Side-chain swaps in a nanobody against a DNA cytosine methyltransferase

The target is a DNA cytosine methyltransferase from Bacillota: MEQIRITKEMRYADGKDGKANDLIRPRFFVWENVPGAFSSQNGEDFKAVLEESIRIADHTVSVPRPAGGVWKSAGCILGREFSLAWRVLDAQYWGVAQRRKRIFLVADFGGHTAPKILFEQDRLLGNT

The starting nanobody, numbered straight along its chain, is: QVQLVESGGGLVQPGGSLRLSCAASGFTISDYAMGWFRQDPGKEREFVAALNPGDGFAAYADSVKGRFTISRDNAKNTLYLQMNNPKPEDTAVYYCARLESIGGLILIGGPNYWGQGTQVTVSS

In silico complex, binder last:
Amino acid sequence: MEQIRITKEMRYADGKDGKANDLIRPRFFVWENVPGAFSSQNGEDFKAVLEESIRIADHTVSVPRPAGGVWKSAGCILGREFSLAWRVLDAQYWGVAQRRKRIFLVADFGGHTAPKILFEQDRLLGNT
Amino acid sequence: QVQLVESGGGLVQPGGSLRLSCAASGFTISDYAMGWFRQDPGKEREFVAALNPGDGFAAYADSVKGRFTISRDNAKNTLYLQMNNPKPEDTAVYYCARLESIGGLILIGGPNYWGQGTQVTVSS
């Protein structure tokens, strides 16, 4: 929550002079955590991350709880000049006990590039 | 009951065009965010395009922007994906989806309704 608050404060300060939205900085936010964040407090912890991130761009938004109480391991939220994406990525090491799954979340407060950052990297990396 | 039925898939040559359709029943298509997704075997489903309800915006994956167009016909309760200049990497099963909409935003990752998919194959 502290990094989201700092990002919000920085964007408010930078936007006071009436800049176009895609010129207000910082434009991006990156958050990472363990997959347990999806189910923590019956899904309310990840909901709060989504809401606070989106509310940097649109203060009026409320995010509903997921059906069944469990967030999917990948997803995307799109607005007119906003995108947010998340996915679980495996950091593979030798042996199963050394694998570490992490949630990565990217918000783009000025455009629709967040899903490209998180999903289209696999396609680019898969090109030989 | 909510149903989404995709059609219009098939074989297309690079540089040609193909239009996918998604007939919706059980709801009014203009009241919901709608999207197109695609999936190669063994890979995760990939976002292609989404259309906000009402006078809403359209959003596209960078890989299809400028080539694909999402649209709807409210009178026919049908969503479309116009695929111009398709490339071999556009080969996939294409799915239509009804998505959640929150204050003018489109949420993907909650409960969604999906069609059964239609295969598009772009010859190399």

Every structure and binding verdict here is computed from a model of the interface, not measured.

The first mutant swaps I to L at position 102, in the binder's CDR3, where the isoleucine rests on target V63 and P64. Judged against the starting design, our first incumbent, the predicted effect on binding is neutral. The leucine keeps P64 but lets go of V63, so this patch seems to tolerate a slightly different hydrophobic shape. I102 stays.

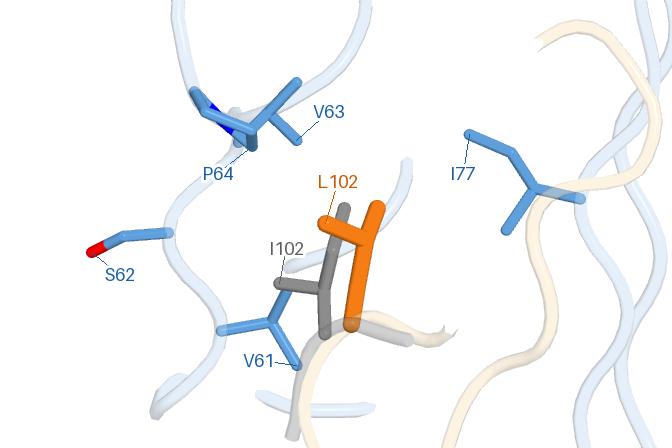
I to L at position 102, with the old side chain gray, the new one orange, and target V61, S62, V63, P64 and I77 blue. Here and below, any dashes link polar atoms that lie close in one sampled model; a bond that most other predictions lack is treated as absent in the text.

Next comes I to P at position 108 of CDR3, where the isoleucine lies against target C76 and shares a main-chain hydrogen bond with it. The outcome for predicted binding is a steep decline, and the model cannot place the binder reliably. Proline has no amide hydrogen and restricts the backbone, which probably spoils pairing with this target strand.

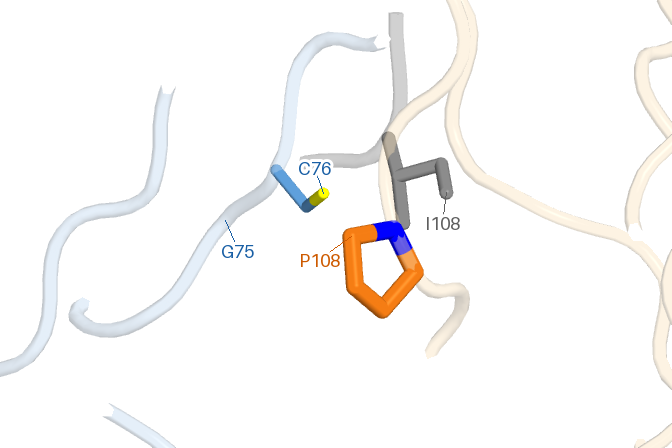
I to P at position 108, beside target G75 and C76.

In CDR2, A to Y at position 50 replaces a residue with no consistent target contact. This mutant is a large predicted regression from the incumbent. No dependable complex emerges, so contacts cannot explain it, though the ring may crowd neighbouring binder side chains.

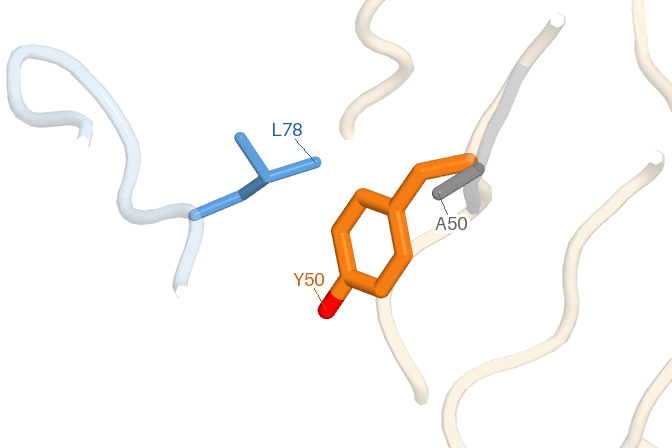
A to Y at position 50, laid onto the earlier design's pose near target L78.

Binder F57, also in CDR2, lies across target L78, G79 and R80. With F to L at position 57, modelled binding falls sharply and the docking becomes uncertain. Leucine is still hydrophobic, which suggests that the broad, flat face of the ring is what suits this stretch.

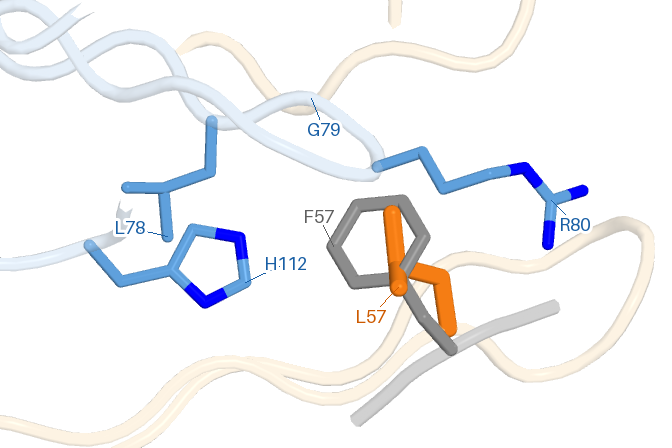
F to L at position 57, with target L78, G79, R80 and H112.

A to S at position 59 alters a CDR2 residue that only grazes target L78 and H112. The effect on predicted binding is a large reduction, with no trustworthy placement of the binder. A hydroxyl may be costly to bury beside the target's leucine without a hydrogen-bond partner.

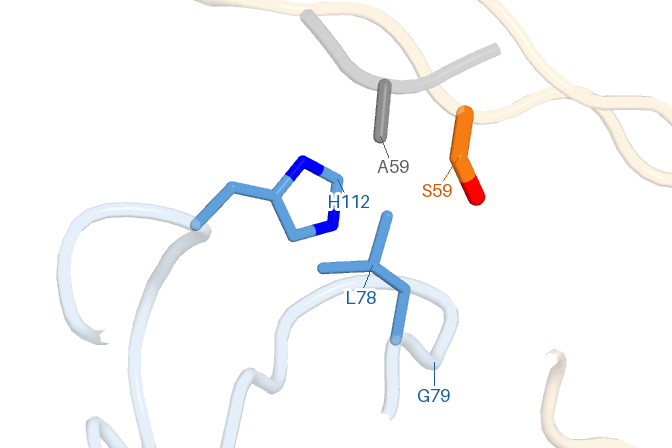
A to S at position 59, with target L78, G79 and H112.

Another mutant makes the swap F to Y at position 57, adding a hydroxyl to the ring that covers target L78, G79 and R80. The computed outcome is a decline, milder than with leucine, though the pose is again uncertain. Keeping the ring probably preserves part of the fit, while the polar tip seems unwelcome.

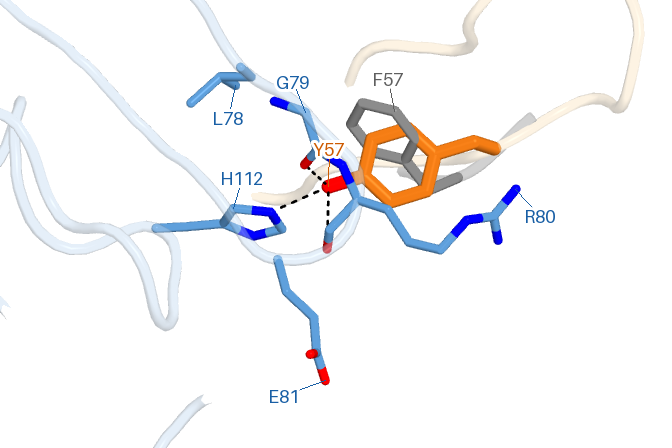
F to Y at position 57, with target L78, G79, R80, E81 and H112.

L to P at position 105 replaces a CDR3 side chain nestled among target I54, V61, I77 and L78. The prediction puts this mutant far behind the incumbent and offers no reliable arrangement of the chains. Proline likely both underfills this hydrophobic patch and distorts the loop.

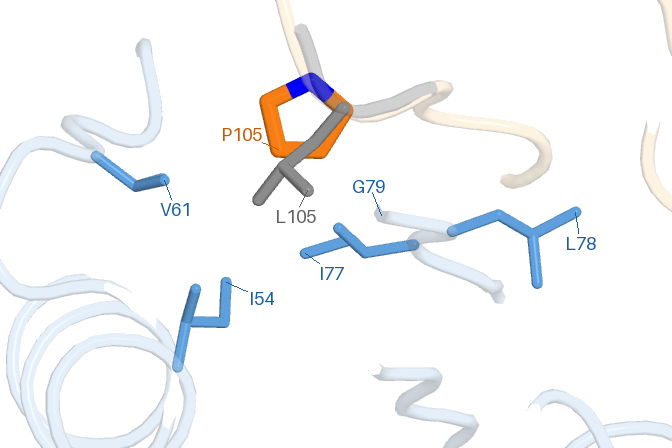
L to P at position 105, among target I54, V61, I77, L78 and G79.

Next door in CDR3, I106 makes a main-chain hydrogen bond with target L78. With I to Y at position 106, expected binding drops steeply, and the binder has no well-defined position. Isoleucine branches at its beta carbon and favors an extended backbone, and a long aromatic side chain may not fit the same strand pairing.

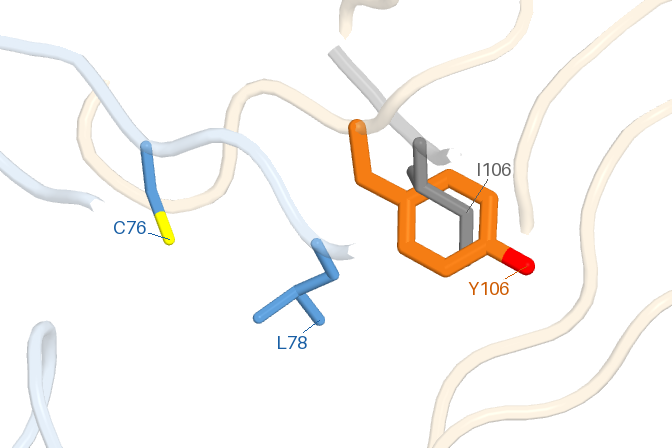
I to Y at position 106, beside target C76 and L78.

G to F at position 104 puts a ring on a CDR3 residue that has no steady partner on the target. Against the incumbent, the predicted effect is weaker binding. The binder shifts, and the phenylalanine merely brushes target D58. The loop probably gives up glycine's flexibility for very little packing.

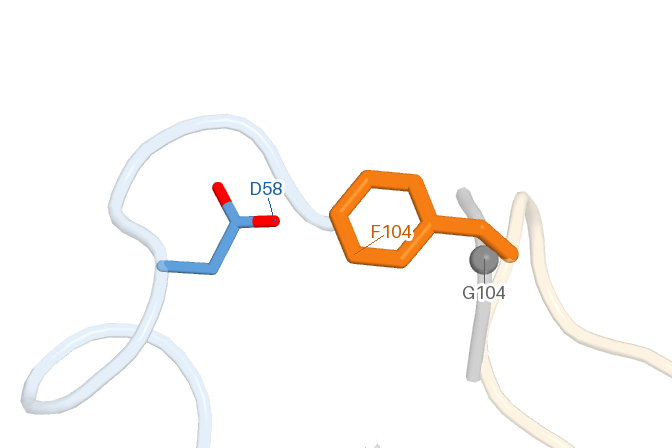
G to F at position 104, near target D58.

The swap I to V at position 106 trims one carbon from the residue whose backbone pairs with target L78. The result is a decline in modelled binding. The hydrogen bond survives, binder D55 gains a salt bridge to target R80, and binder A59 settles against target L78, so the contacts do not explain the loss. Perhaps valine's beta branch preserves the backbone geometry while its smaller volume fills the space less well.

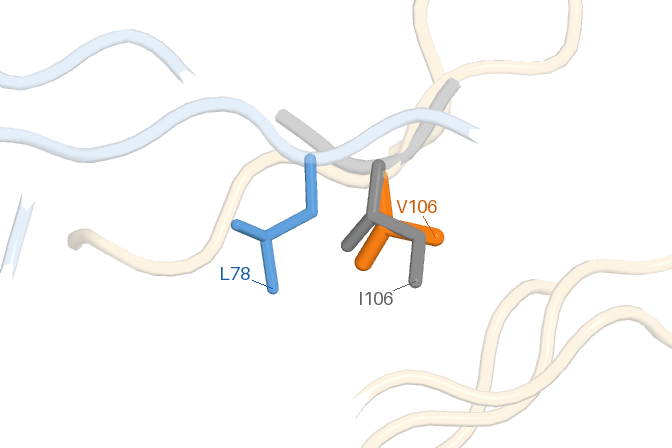
I to V at position 106, beside target L78.

I to L at position 106 keeps the side chain's size but moves its branch, at that same backbone link to target L78. This is a large predicted step back, with no convincing complex. Taken with tyrosine and valine, it suggests that the position needs beta branching first and isoleucine's exact bulk second.

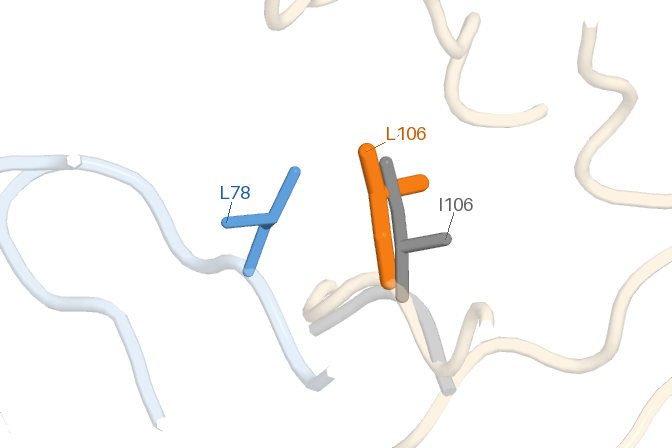
I to L at position 106, beside target L78.

Farther along CDR3, G110 makes only glancing contact with target K72. With G to P at position 110, predicted binding rises, and this mutant replaces the starting design as the incumbent. The binder repositions, and the proline sits against target N127 and T128 at the end of the chain shown. Its ring offers packing surface and may stiffen the loop at a point clear of the paired backbone.

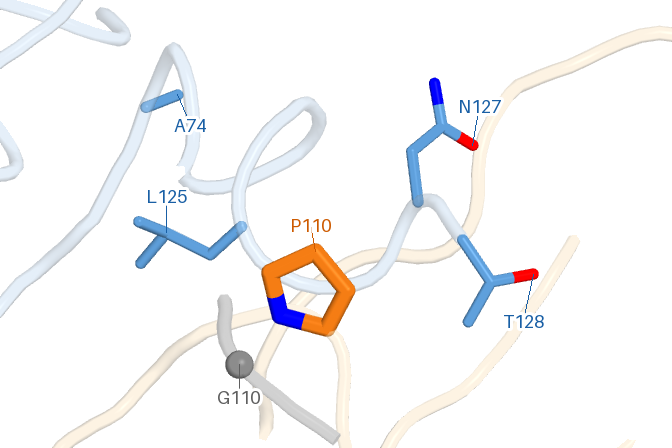
G to P at position 110, with the old binder laid onto the new pose near target A74, L125, N127 and T128.

On the P110 background, G to K at position 56 changes a CDR2 residue with no regular target contact. The effect on computed binding is an improvement, so the lysine is carried forward. K56 makes a hydrogen bond to target R80 that involves the backbone. As the pose shifts, binder I102 picks up target I77, while binder E46, L105 and L107 lose their packing against target R123, L78 and I77 respectively. Lysine and arginine are both positive, so the gain more plausibly comes from the hydrogen bond or the reseating than from their charges.

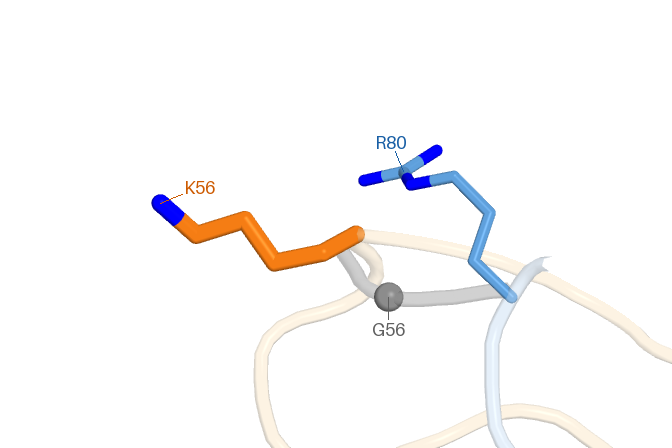
G to K at position 56, beside target R80.

The incumbent, with K56 and P110, now receives I to Y at position 108. Here the isoleucine touches target C76 and L78 and pairs its backbone with C76. The outcome is better predicted binding, making this the new incumbent. Tyrosine keeps all those interactions, and the binder moves again: its E44, F47 and A59 come against target D122, P115 and L78 respectively, while its D62 loses a salt bridge to target K116. Unlike proline, tyrosine leaves the backbone free to pair, and its ring probably covers the strand more fully.

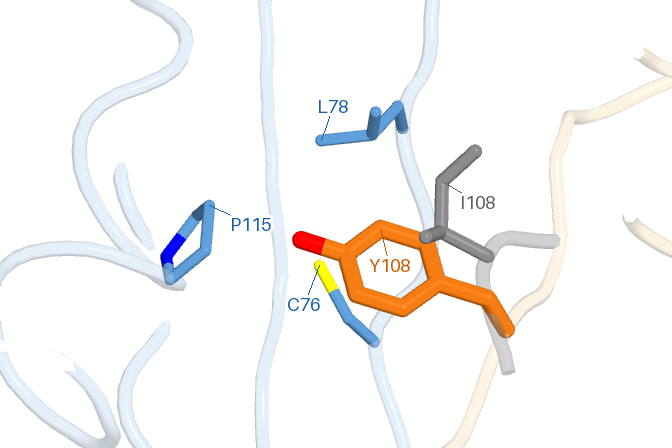
I to Y at position 108, with target C76, L78 and P115.

I to Y at position 106 is tried on this new background, where the isoleucine both hydrogen-bonds to the main chain of target L78 and leans on that residue. The mutant is a severe predicted regression and cannot be docked with confidence. The apparent need for a compact, beta-branched residue has survived the changes around it.

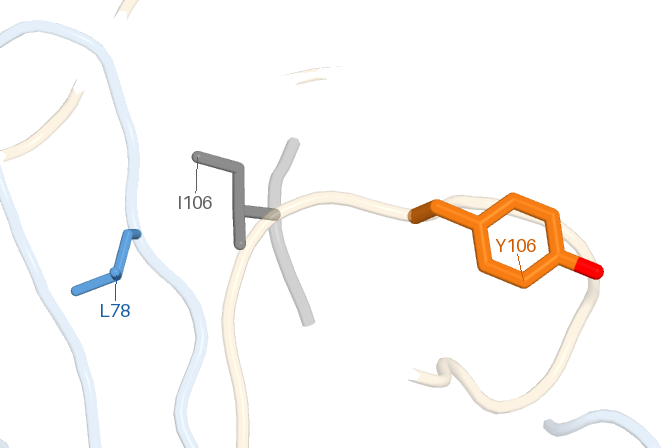
I to Y at position 106, laid onto the earlier design's pose beside target L78.

Binder G103, in CDR3, skims target V61, S62 and P64. With G to W at position 103, modelled binding falls a long way, and no reliable pose remains. There is probably no room for an indole where the two loops pass, or the turn may need backbone angles that favor glycine.

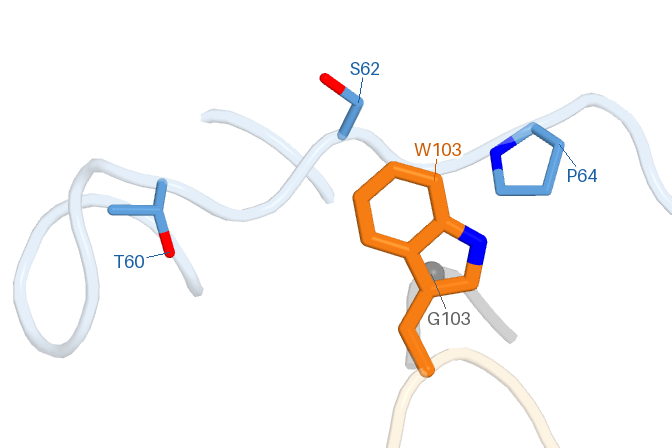
G to W at position 103, laid onto the earlier design's pose near target T60, S62 and P64.

The best design overall carries K56, Y108 and P110. It has a confidently modelled interface and is predicted to bind far better than the start.

Its sequence is: QVQLVESGGGLVQPGGSLRLSCAASGFTISDYAMGWFRQDPGKEREFVAALNPGDKFAAYADSVKGRFTISRDNAKNTLYLQMNNPKPEDTAVYYCARLESIGGLILYGPPNYWGQGTQVTVSS

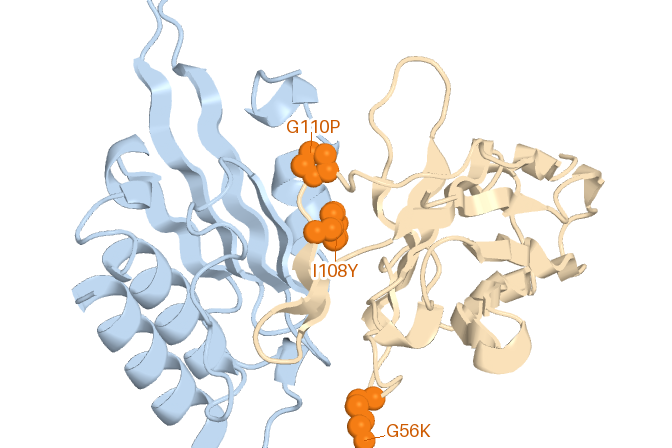
The whole final complex, with the target pale blue, the binder pale orange, and the side chains that differ from the start as orange spheres.

What the predictions favor is a CDR3 that pairs with the target's C76 to L78 strand through the backbones of binder positions 106 and 108, with hydrophobic packing around it. Position 106 does best with isoleucine, and position 108 with tyrosine, among the residues tried. Binder L105 fills the patch formed by target I54, V61, I77 and F82. Binder I102 covers target V63, P64, W71 and I77, although leucine does about as well there in the starting design. Proline is favored at position 110.

In CDR2, the models prefer lysine at position 56, phenylalanine at 57 over target L78 to R80, and alanine at 59 against target L78 and H112. The framework also takes part: binder F47 touches target L78 and P115, and binder Y60 hydrogen-bonds to target H112. Binder E44 and E46 sit near like charges on target D122 and E120, a possible strain that no swap tests.

The predictions argue against proline at binder positions 105 and 108, added hydroxyls at 57 and 59, and large aromatic rings in place of the small residues at 50, 103 and 104. Even conservative swaps at 57 and 106 are expected to weaken binding, so around target L78 the shape of a side chain appears to matter as much as its hydrophobicity.